# Mutating an antibody Fv against the RimM PRC barrel

The surface covered by this antibody Fv was a patch of short strands and loops, where aromatic and aliphatic side chains lay among a few polar and acidic ones. It belonged to the PRC barrel domain of ribosome maturation factor RimM from Clavibacter sepedonicus.

Target sequence: PDAWYDHQLVGLKVLRDGVEVGTVSLVDHFPAQDLLHVDTPSGTVLVPFVQAIVPSVDVEAGTLVITPPLGL

Starting Fv: VH: QVQLVQSGAEVRKPGASVTVSCKTSGYTLTDFPLVWVRQAPGQGLEWMGVINTYSGRTYFAQKFKGRVTLTRDTSTSTVFMELSSLRSDDTAIYYCARDAYDFVGDIATTTMDFWGQGTLVTVSS VL: DIVMTQSPLSLPVTPGEAASISCRSSQSLVYSNGNSYLDWYLQKPGQSPQLLIYLASRRFTGVPHRFSGSGSGTEFTLKISRVEAEDVGVYYCMQHLSTLTFGQGTKVEIK

The two are predicted to dock like this:
């Protein structure tokens, strides 16, 4: 399967629009959902680990890309 | 437009297995987790489990651990729920539902915004 | 393991009047972000459930504003300000803080 282990995700640099915005500090397995904890200069942001929000993960490059959702 | 279309009704004997499929359209399967909920005749709703369609990770209600398998096929935008060792009290309508989320700097939820039409599984001897 | 208890279980209403449904959880539904992880669903006769309210008070897109949710922690209320014939069905609250559990349902009928 295409699953990532937590240790592969923790420490990745988080990019938004090509700009580094933070680092993954923890993968929280909230009941029935995976959340990435992204440490930013203004605090920790919780990011749903789904393709719409995290379109790419590059463990070799040490990076992970996020895009904001449109919301509900 | 978002649609979740489930496979047709099934009849099984106790001890057998059943697989219900949930084919999605109108969005990318891996963008939203899928939740499975069932409803026995005349009864309320009961959560069975969820699959993160991007990571492949699954979570199950305690009651169903060991009997439920959730898989996805991204090439056909389809999720499969297999329930094994069927009993008569597994007779129910089985629903798949899309897990919506709200990214406002707060947190994702397990909030089911679109539901399949339901699949009746009847287990009788 | 969080038990969700709804009241009443049956609610006959006259069209045009208000209706109120209560939902109580055995544990607080508040997460560290301050939100209460409680949603409301309506299942109309012969249909799949549909989302009405999420995170206690947020109205889902397209849901008429006669529906409103309130409450926090362990006690929650769904109100319908003026019930219409199309509002009949079974209303379920659901927590999603720790696994997912539904209330027993409240059947709303026109009397």
């Amino acid at each position: 399967p295409d699953a990532w282990y937590d240790h592969q995700l923790v420490g990745l640099k988080v990019l938004r629009d090509g700009v580094e915005v933070g680092t993954v500090s923890l993968v929280d397995h909230f009941p029935a959902q995976d959340l990435l904890h992204v440490d930013t200069p203004s605090g920790t942001v919780l990011v749903p680990f789904v393709q719409a929000i995290v379109p790419s993960v590059d463990v070799e490059a040490g990076t992970l890309v996020i895009t904001p959702p449109l919301g509900l | 437009q978002v649609q979740l279309v489930q496979s047709g009704a099934e009849v099984r004997k106790p001890g057998a297995s059943v697989t219900v499929s949930c084919k999605t359209s109108g969005y990318t399967l891996t963008d939203f987790p899928l939740v499975w909920v069932r409803q026995a005749p005349g009864q309320g709703l009961e959560w069975m489990g969820v699959i993160n369609t991007y990571s492949g990770r699954t979570y199950f209600a305690q009651k169903f651990k060991g009997r439920v398998t959730l898989t996805r096929d991204t090439s056909t935008s389809t999720v499969f729920m297999e329930l094994s060792s069927l009993r008569s009290d597994d007779t129910a309508i089985y629903y798949c539902a899309r897990d919506a989320y709200d990214f406002v700097g707060d947190i994702a939820t397990t909030t089911m915004d679109f539901w399949g039409q339901g699949t009746l599984v009847t287990v009788s001897s | 393991d969080i038990v969700m208890t709804q009241s009443p279980l049956s609610l006959p209403v006259t069209p045009g009047e208000a209706a109120s449904i209560s939902c109580r959880s055995s544990q607080s539904l508040v997460y560290s972000n301050g939100n209460s992880y409680l949603d409301w669903y309506l299942q109309k006769p012969g249909q799949s459930p549909q989302l009405l309210i999420y995170l206690a008070s947020r109205r889902f897109t397209g849901v008429p504003h006669r529906f409103s949710g309130s409450g926090s922690g362990t006690e929650f209320t769904l109100k319908i300000s003026r019930v219409e014939a199309e509002d009949v069905g079974v209303y379920y609250c659901m927590q999603h803080l720790s696994t997912l559990t539904f209330g027993q349902g409240t059947k709303v009928e026109i009397k």

All structures and effects on binding described here came from computational prediction, and none was measured. Antibody residues carry HC or LC for the heavy or light chain and are numbered sequentially along each; residues without a prefix are the target's.

At the start, CDR-H1 and CDR-H2 met the target around F49 to A52, CDR-H2 also reached H29 and D34, CDR-H3 lay against P48, and CDR-L1 covered F30. Each design was compared with the baseline, the best design up to that point.

## HC T30V + HC T110D

This pair was predicted to be harmless, and the baseline stayed. In CDR-H1, valine kept the packing and backbone hydrogen bond with Q51 but lost threonine's additional hydrogen bond, which therefore seemed dispensable. In CDR-H3, HC T110 had rested on A32, whereas aspartate only grazed P31, A32 and Q33.

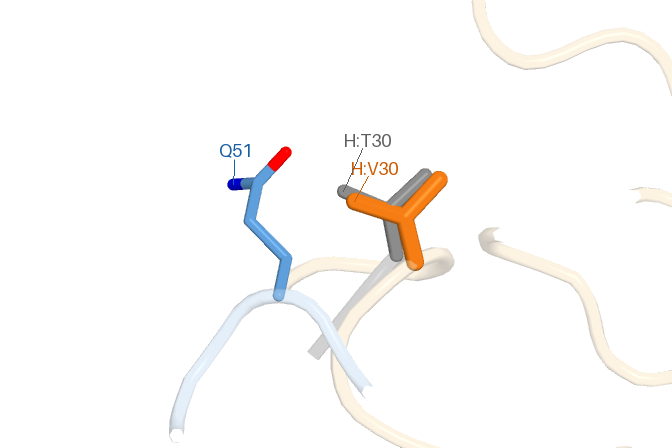
HC T30V beside Q51, with the old side chain gray, the new one orange and target residues blue. Here and below, any dashes link polar atoms that lie close in one sampled model; only those that persist from model to model count as bonds in the text.

## HC P33R + LC Y31V

Predicted binding was essentially unchanged, so neither mutation was kept. HC P33 in CDR-H1 had packed against V50; arginine instead met Q33 and hydrogen-bonded to the A32 backbone. In CDR-L1, valine lost the tyrosine's hydrogen bond to D28 and its packing on F30 and L46. Gains and losses may have cancelled.

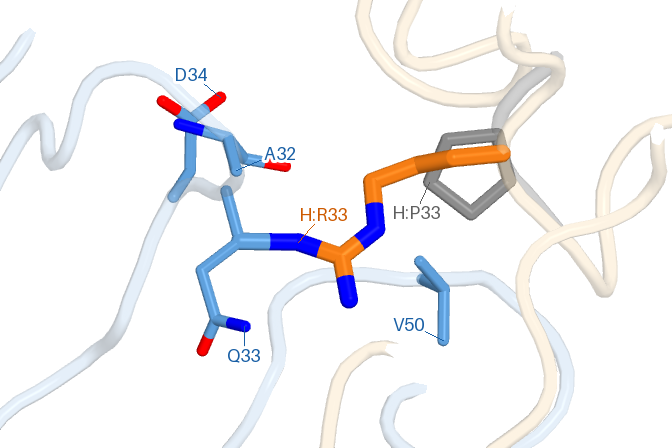
HC P33R with A32, Q33, D34 and V50.

## HC Y54N + HC Y101N

The double asparagine design underperformed in silico and could not be placed reliably. HC Y54 in CDR-H2 had nestled among W4, F49, V50 and Q51, hydrogen-bonding to the V54 backbone, while HC Y101 in CDR-H3 had covered V50 and I53. Small polar amides probably could not replace that much nonpolar surface.

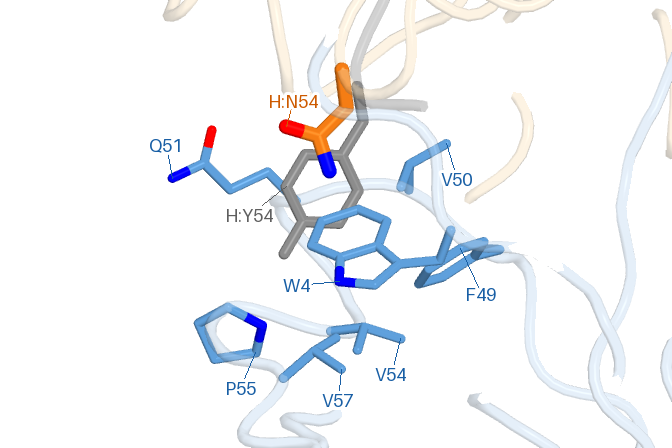
HC Y54N laid onto the baseline's pose, near W4, F49, V50 and Q51.

## HC V50I + LC L97S

These mutations made no appreciable difference in silico and were dropped. Isoleucine in CDR-H2 packed on A32 as valine had, so there appeared to be room for one more carbon. In CDR-L3, serine gave up only a marginal contact with F30.

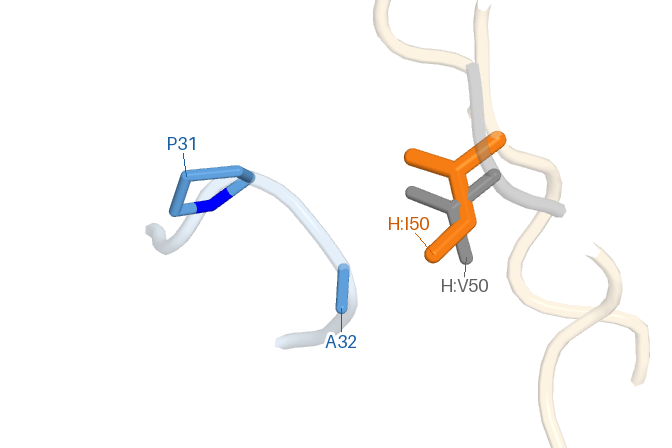
HC V50I next to P31 and A32.

## HC Y54W + HC Y101F

With both tyrosines exchanged for other aromatics, the design was predicted to bind about as well as the baseline, which remained. Tryptophan preserved the packing on W4, F49, V50 and Q51 without the hydrogen bond to V54, suggesting that the ring mattered more than the hydroxyl. Phenylalanine only brushed V50 and I53.

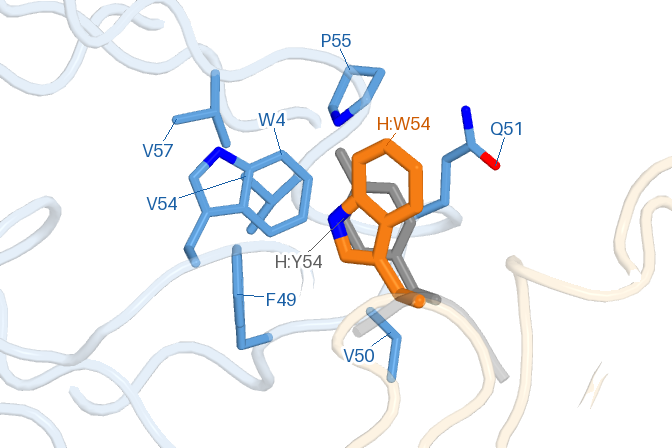
HC Y54W among W4, F49, V50, Q51 and V54.

## LC Y31H + LC S98F

This combination was predicted to weaken binding, and no dependable pose emerged. Histidine replaced the tyrosine that had contacted D28, F30 and L46. Phenylalanine put a large ring where a CDR-L3 serine had just reached P31, and may have crowded that spot.

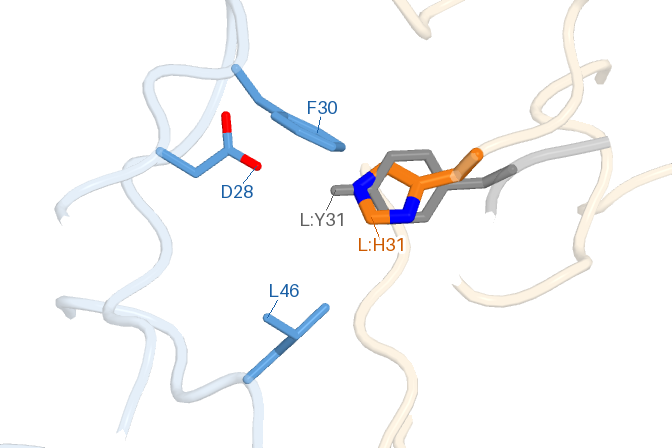
LC Y31H with D28, F30 and L46.

## HC Y54P + HC T110S

The result was a poorer predicted binder with an uncertain pose. Proline removed the ring that had packed against W4 and F49, and could also have distorted CDR-H2. Serine deleted a methyl group from the threonine on A32, probably the milder change.

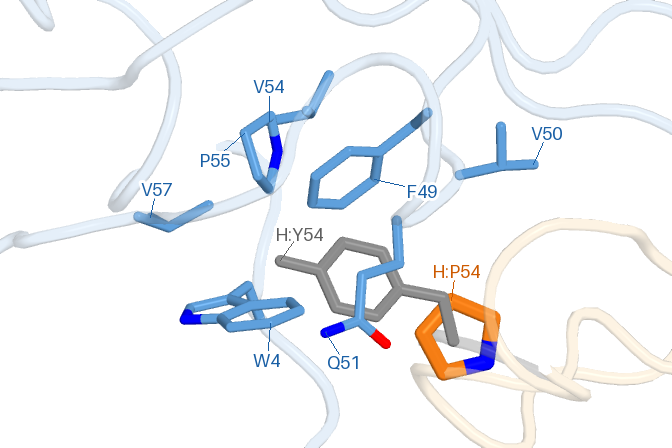
HC Y54P superimposed on the baseline's pose, near W4, F49, V50 and Q51.

## HC Y54K + HC D99R

Introducing these two positive charges was predicted to be harmful, and the Fv found no convincing placement. Lysine is a flexible, charged substitute for a ring in largely nonpolar surroundings. Arginine may also have been too bulky for the CDR-H3 position where aspartate had skimmed A32 and Q33.

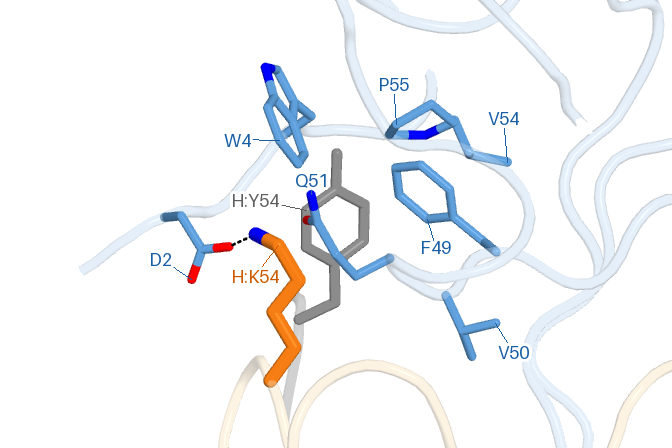
HC Y54K with D2, W4, F49, V50 and Q51.

## HC Y101M + LC Y31H

This design outperformed the baseline in silico and replaced it. Where tyrosine had covered V50 and I53, methionine packed on Q33, P48 and V50, perhaps because its flexible chain fitted between them. HC R57 also gained a salt bridge to D2. The LC histidine made no stable contact, and its presence here suggested that LC S98F had been the liability in their earlier pairing.

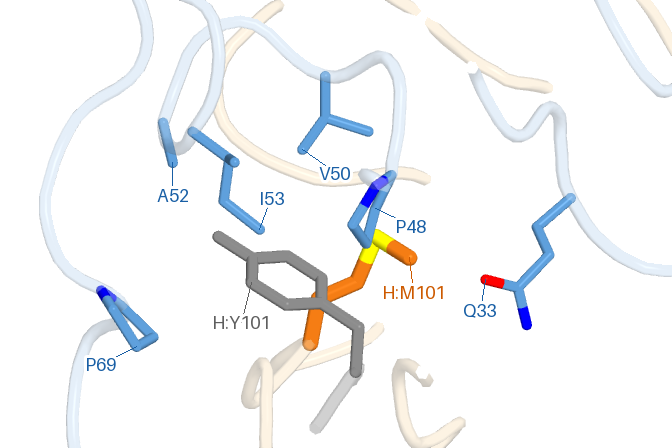
HC Y101M among Q33, P48, V50 and I53.

## HC D106N + HC A108V

Together, these CDR-H3 mutations were predicted to strengthen binding, and both joined the baseline. Alanine had packed only on P48, while the larger valine reached L35 too, a plausible hydrophobic gain. Asparagine removed a charge at the rim and made only slight contact with V45. Their separate contributions were unknown.

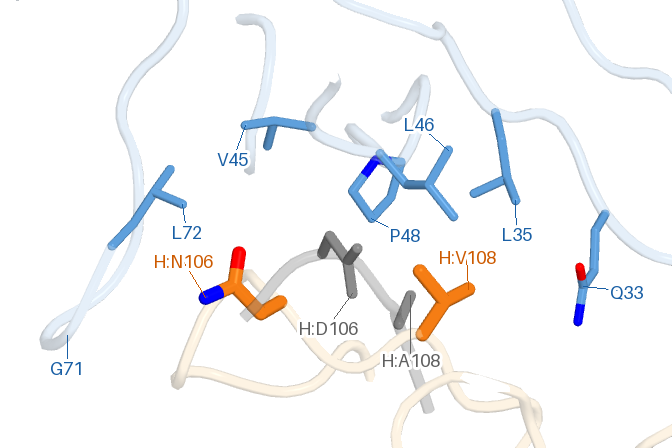
HC A108V and HC D106N near L35, V45, L46 and P48.

## LC H96G + LC L97I

Changing these CDR-L3 neighbors was predicted to destabilize the complex, so the baseline stood. Neither original residue had held a steady contact; glycine now grazed F30, and isoleucine F30 and P31. Elsewhere, HC Y59 and LC T99 lost their packing on P31, while LC H31 gained F30. This mixed exchange did not clearly explain the decline.

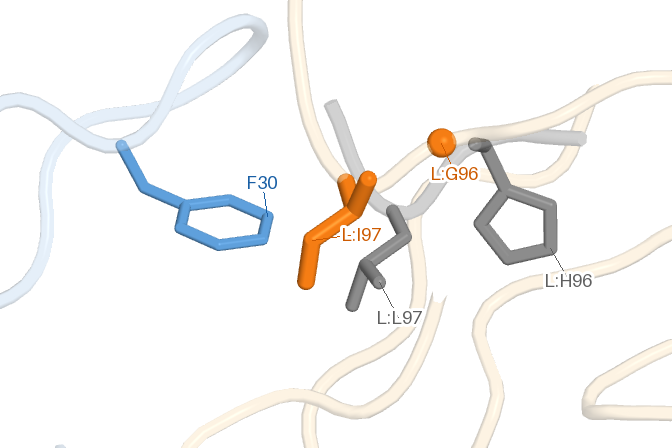
LC L97I and LC H96G beside F30.

## HC R57E + HC V108E

The two glutamates were predicted to weaken binding severely and left no reliable pose. HC R57 in CDR-H2 had formed salt bridges with D6 and D34 and had both packed against and hydrogen-bonded to H29. Reversing its charge likely turned attraction into repulsion. The other glutamate put a charge where valine had fitted against nonpolar L35 and P48.

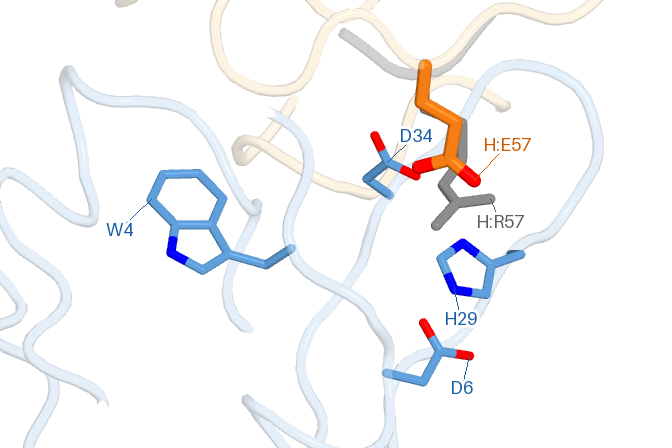
HC R57E laid onto the baseline's pose, with W4, D6, H29 and D34.

## HC D99V + LC H96G

This design was a far better predicted binder and became the baseline. The aspartate had made no lasting target contact, whereas valine packed on A32. Glycine only brushed F30 and P31, but HC V108 and HC T110 gained packing on F30, and HC T109 made a backbone hydrogen bond to Q33. Some CDR-H2 contacts with H29 and D34 disappeared.

Removing a charge and a bulky neighbor may have let CDR-H3 settle against the target. Because LC H96G had also appeared in a poorer design, the valine or the combination was the likelier cause.

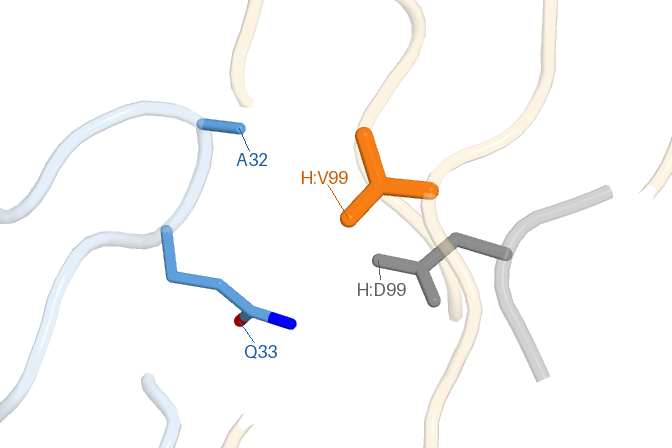
HC D99V beside A32 and Q33.

## HC V50F + LC T99I

The pair underperformed in silico and was discarded. Phenylalanine extended the valine's contact with A32 to Q33, but HC P33 lost its packing on the target's V50. A ring may have been too large where isoleucine had been tolerated. In CDR-L3, the new isoleucine stayed as marginal to P31 as threonine had been.

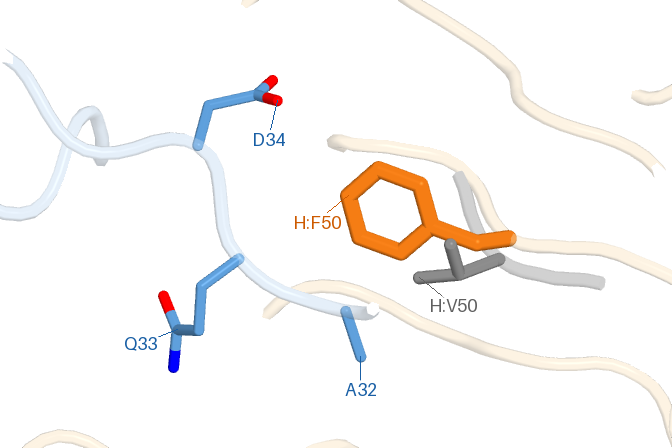
HC V50F with A32, Q33 and D34.

## HC P33A + HC M101Y

These mutations were predicted to destabilize the complex greatly. The restored tyrosine packed on P48 and I53 but missed methionine's contacts with Q33 and V50. Alanine gave up proline's packing on V50 and scarcely reached A32. Losing both contacts with V50 at once could explain the size of the drop.

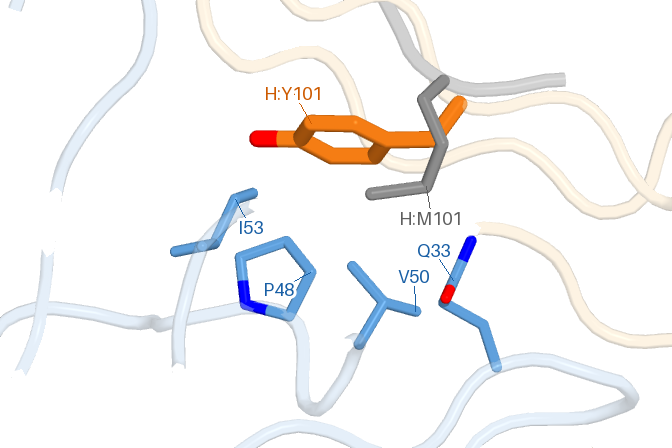
HC M101Y with Q33, P48, V50 and I53.

## HC D31A + LC Y37I

A much poorer predicted binder resulted from this pair. In CDR-H1, alanine still packed on A52 but lacked aspartate's hydrogen bond to its backbone. In CDR-L1, isoleucine lost the tyrosine's contact with F30. HC V99 also came off A32, and HC T110 off P31, so the disturbance seemed to spread into CDR-H3.

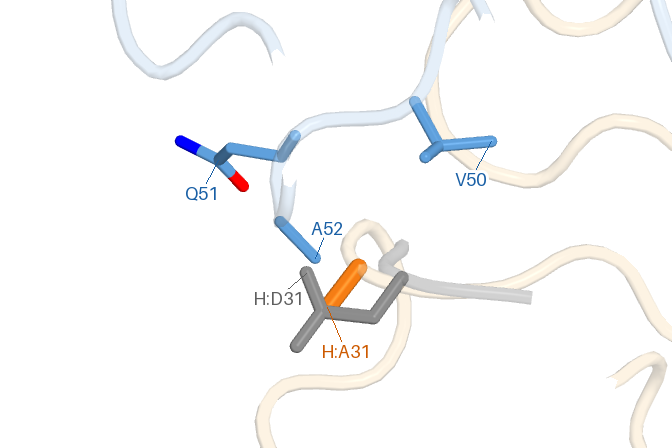
HC D31A near V50, Q51 and A52.

## HC Y54S + LC T99I

This pairing was predicted to be very harmful and gave no trustworthy pose. Serine kept a hydroxyl but discarded the ring that had lain against W4, F49, V50, Q51 and V54. LC T99I, at the fringe near P31, had previously been compatible with a defined pose, so suspicion fell mainly on the serine.

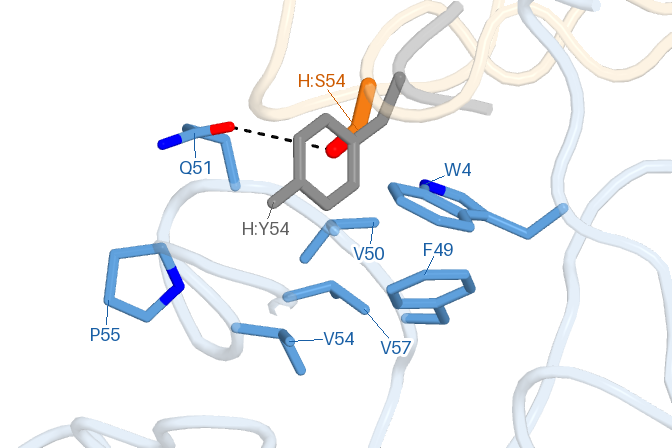
HC Y54S with W4, F49, V50, Q51 and V54.

## HC Y59N + LC L97I

These mutations were predicted to stabilize the complex, and both were kept. In CDR-H2, asparagine gave up the tyrosine's packing and hydrogen bond with H29, but HC R57 took over both, perhaps using the freed space. Isoleucine packed on F30 as leucine had. LC L97I had earlier belonged to a poorer design, so its effect may have depended on context.

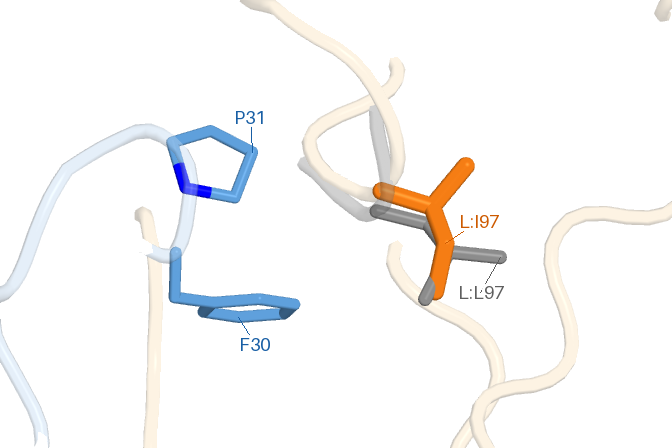
LC L97I beside F30 and P31.

## The final design

That last baseline was the best overall, a far better predicted binder than the start, with a confidently modelled interface. It carried HC Y59N + HC D99V + HC Y101M + HC D106N + HC A108V + LC Y31H + LC H96G + LC L97I.

Final Fv: VH: QVQLVQSGAEVRKPGASVTVSCKTSGYTLTDFPLVWVRQAPGQGLEWMGVINTYSGRTNFAQKFKGRVTLTRDTSTSTVFMELSSLRSDDTAIYYCARVAMDFVGNIVTTTMDFWGQGTLVTVSS VL: DIVMTQSPLSLPVTPGEAASISCRSSQSLVHSNGNSYLDWYLQKPGQSPQLLIYLASRRFTGVPHRFSGSGSGTEFTLKISRVEAEDVGVYYCMQGISTLTFGQGTKVEIK

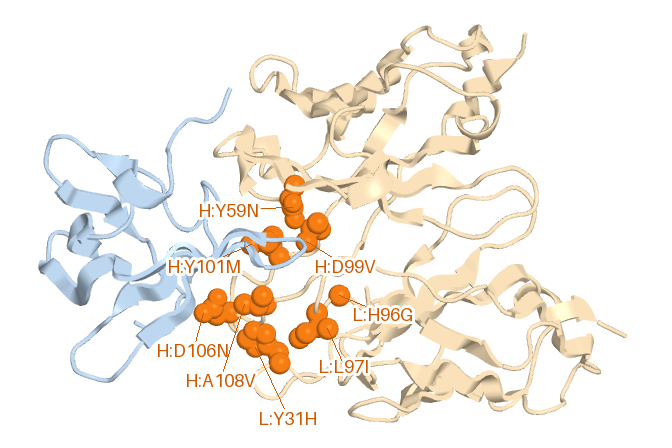
The final complex, with the target pale blue, the Fv pale orange and mutated side chains as orange spheres.

## What the predictions favored

Because mutations came in pairs, these preferences were inferences. The predictions favored a large aromatic at HC 54 against W4, F49, V50 and Q51: tyrosine or tryptophan served, while every design with a nonaromatic replacement fared worse. They also favored nonpolar side chains in CDR-H3, with HC V99 on A32, HC M101 on Q33, P48 and V50, and HC V108 on F30 and L35. LC Y37 and an aliphatic residue at LC 97 helped enclose F30.

Polar groups were favored where they had partners: HC D31 at the A52 backbone, HC N52 at D34 and the F49 backbone, and HC R57 at H29 and D34. The changes to avoid, as far as the predictions showed, were negative charge at HC 57 or HC 108, arginine at HC 99, bulky rings at HC 50 or LC 98, and stripping contacts from the target's V50.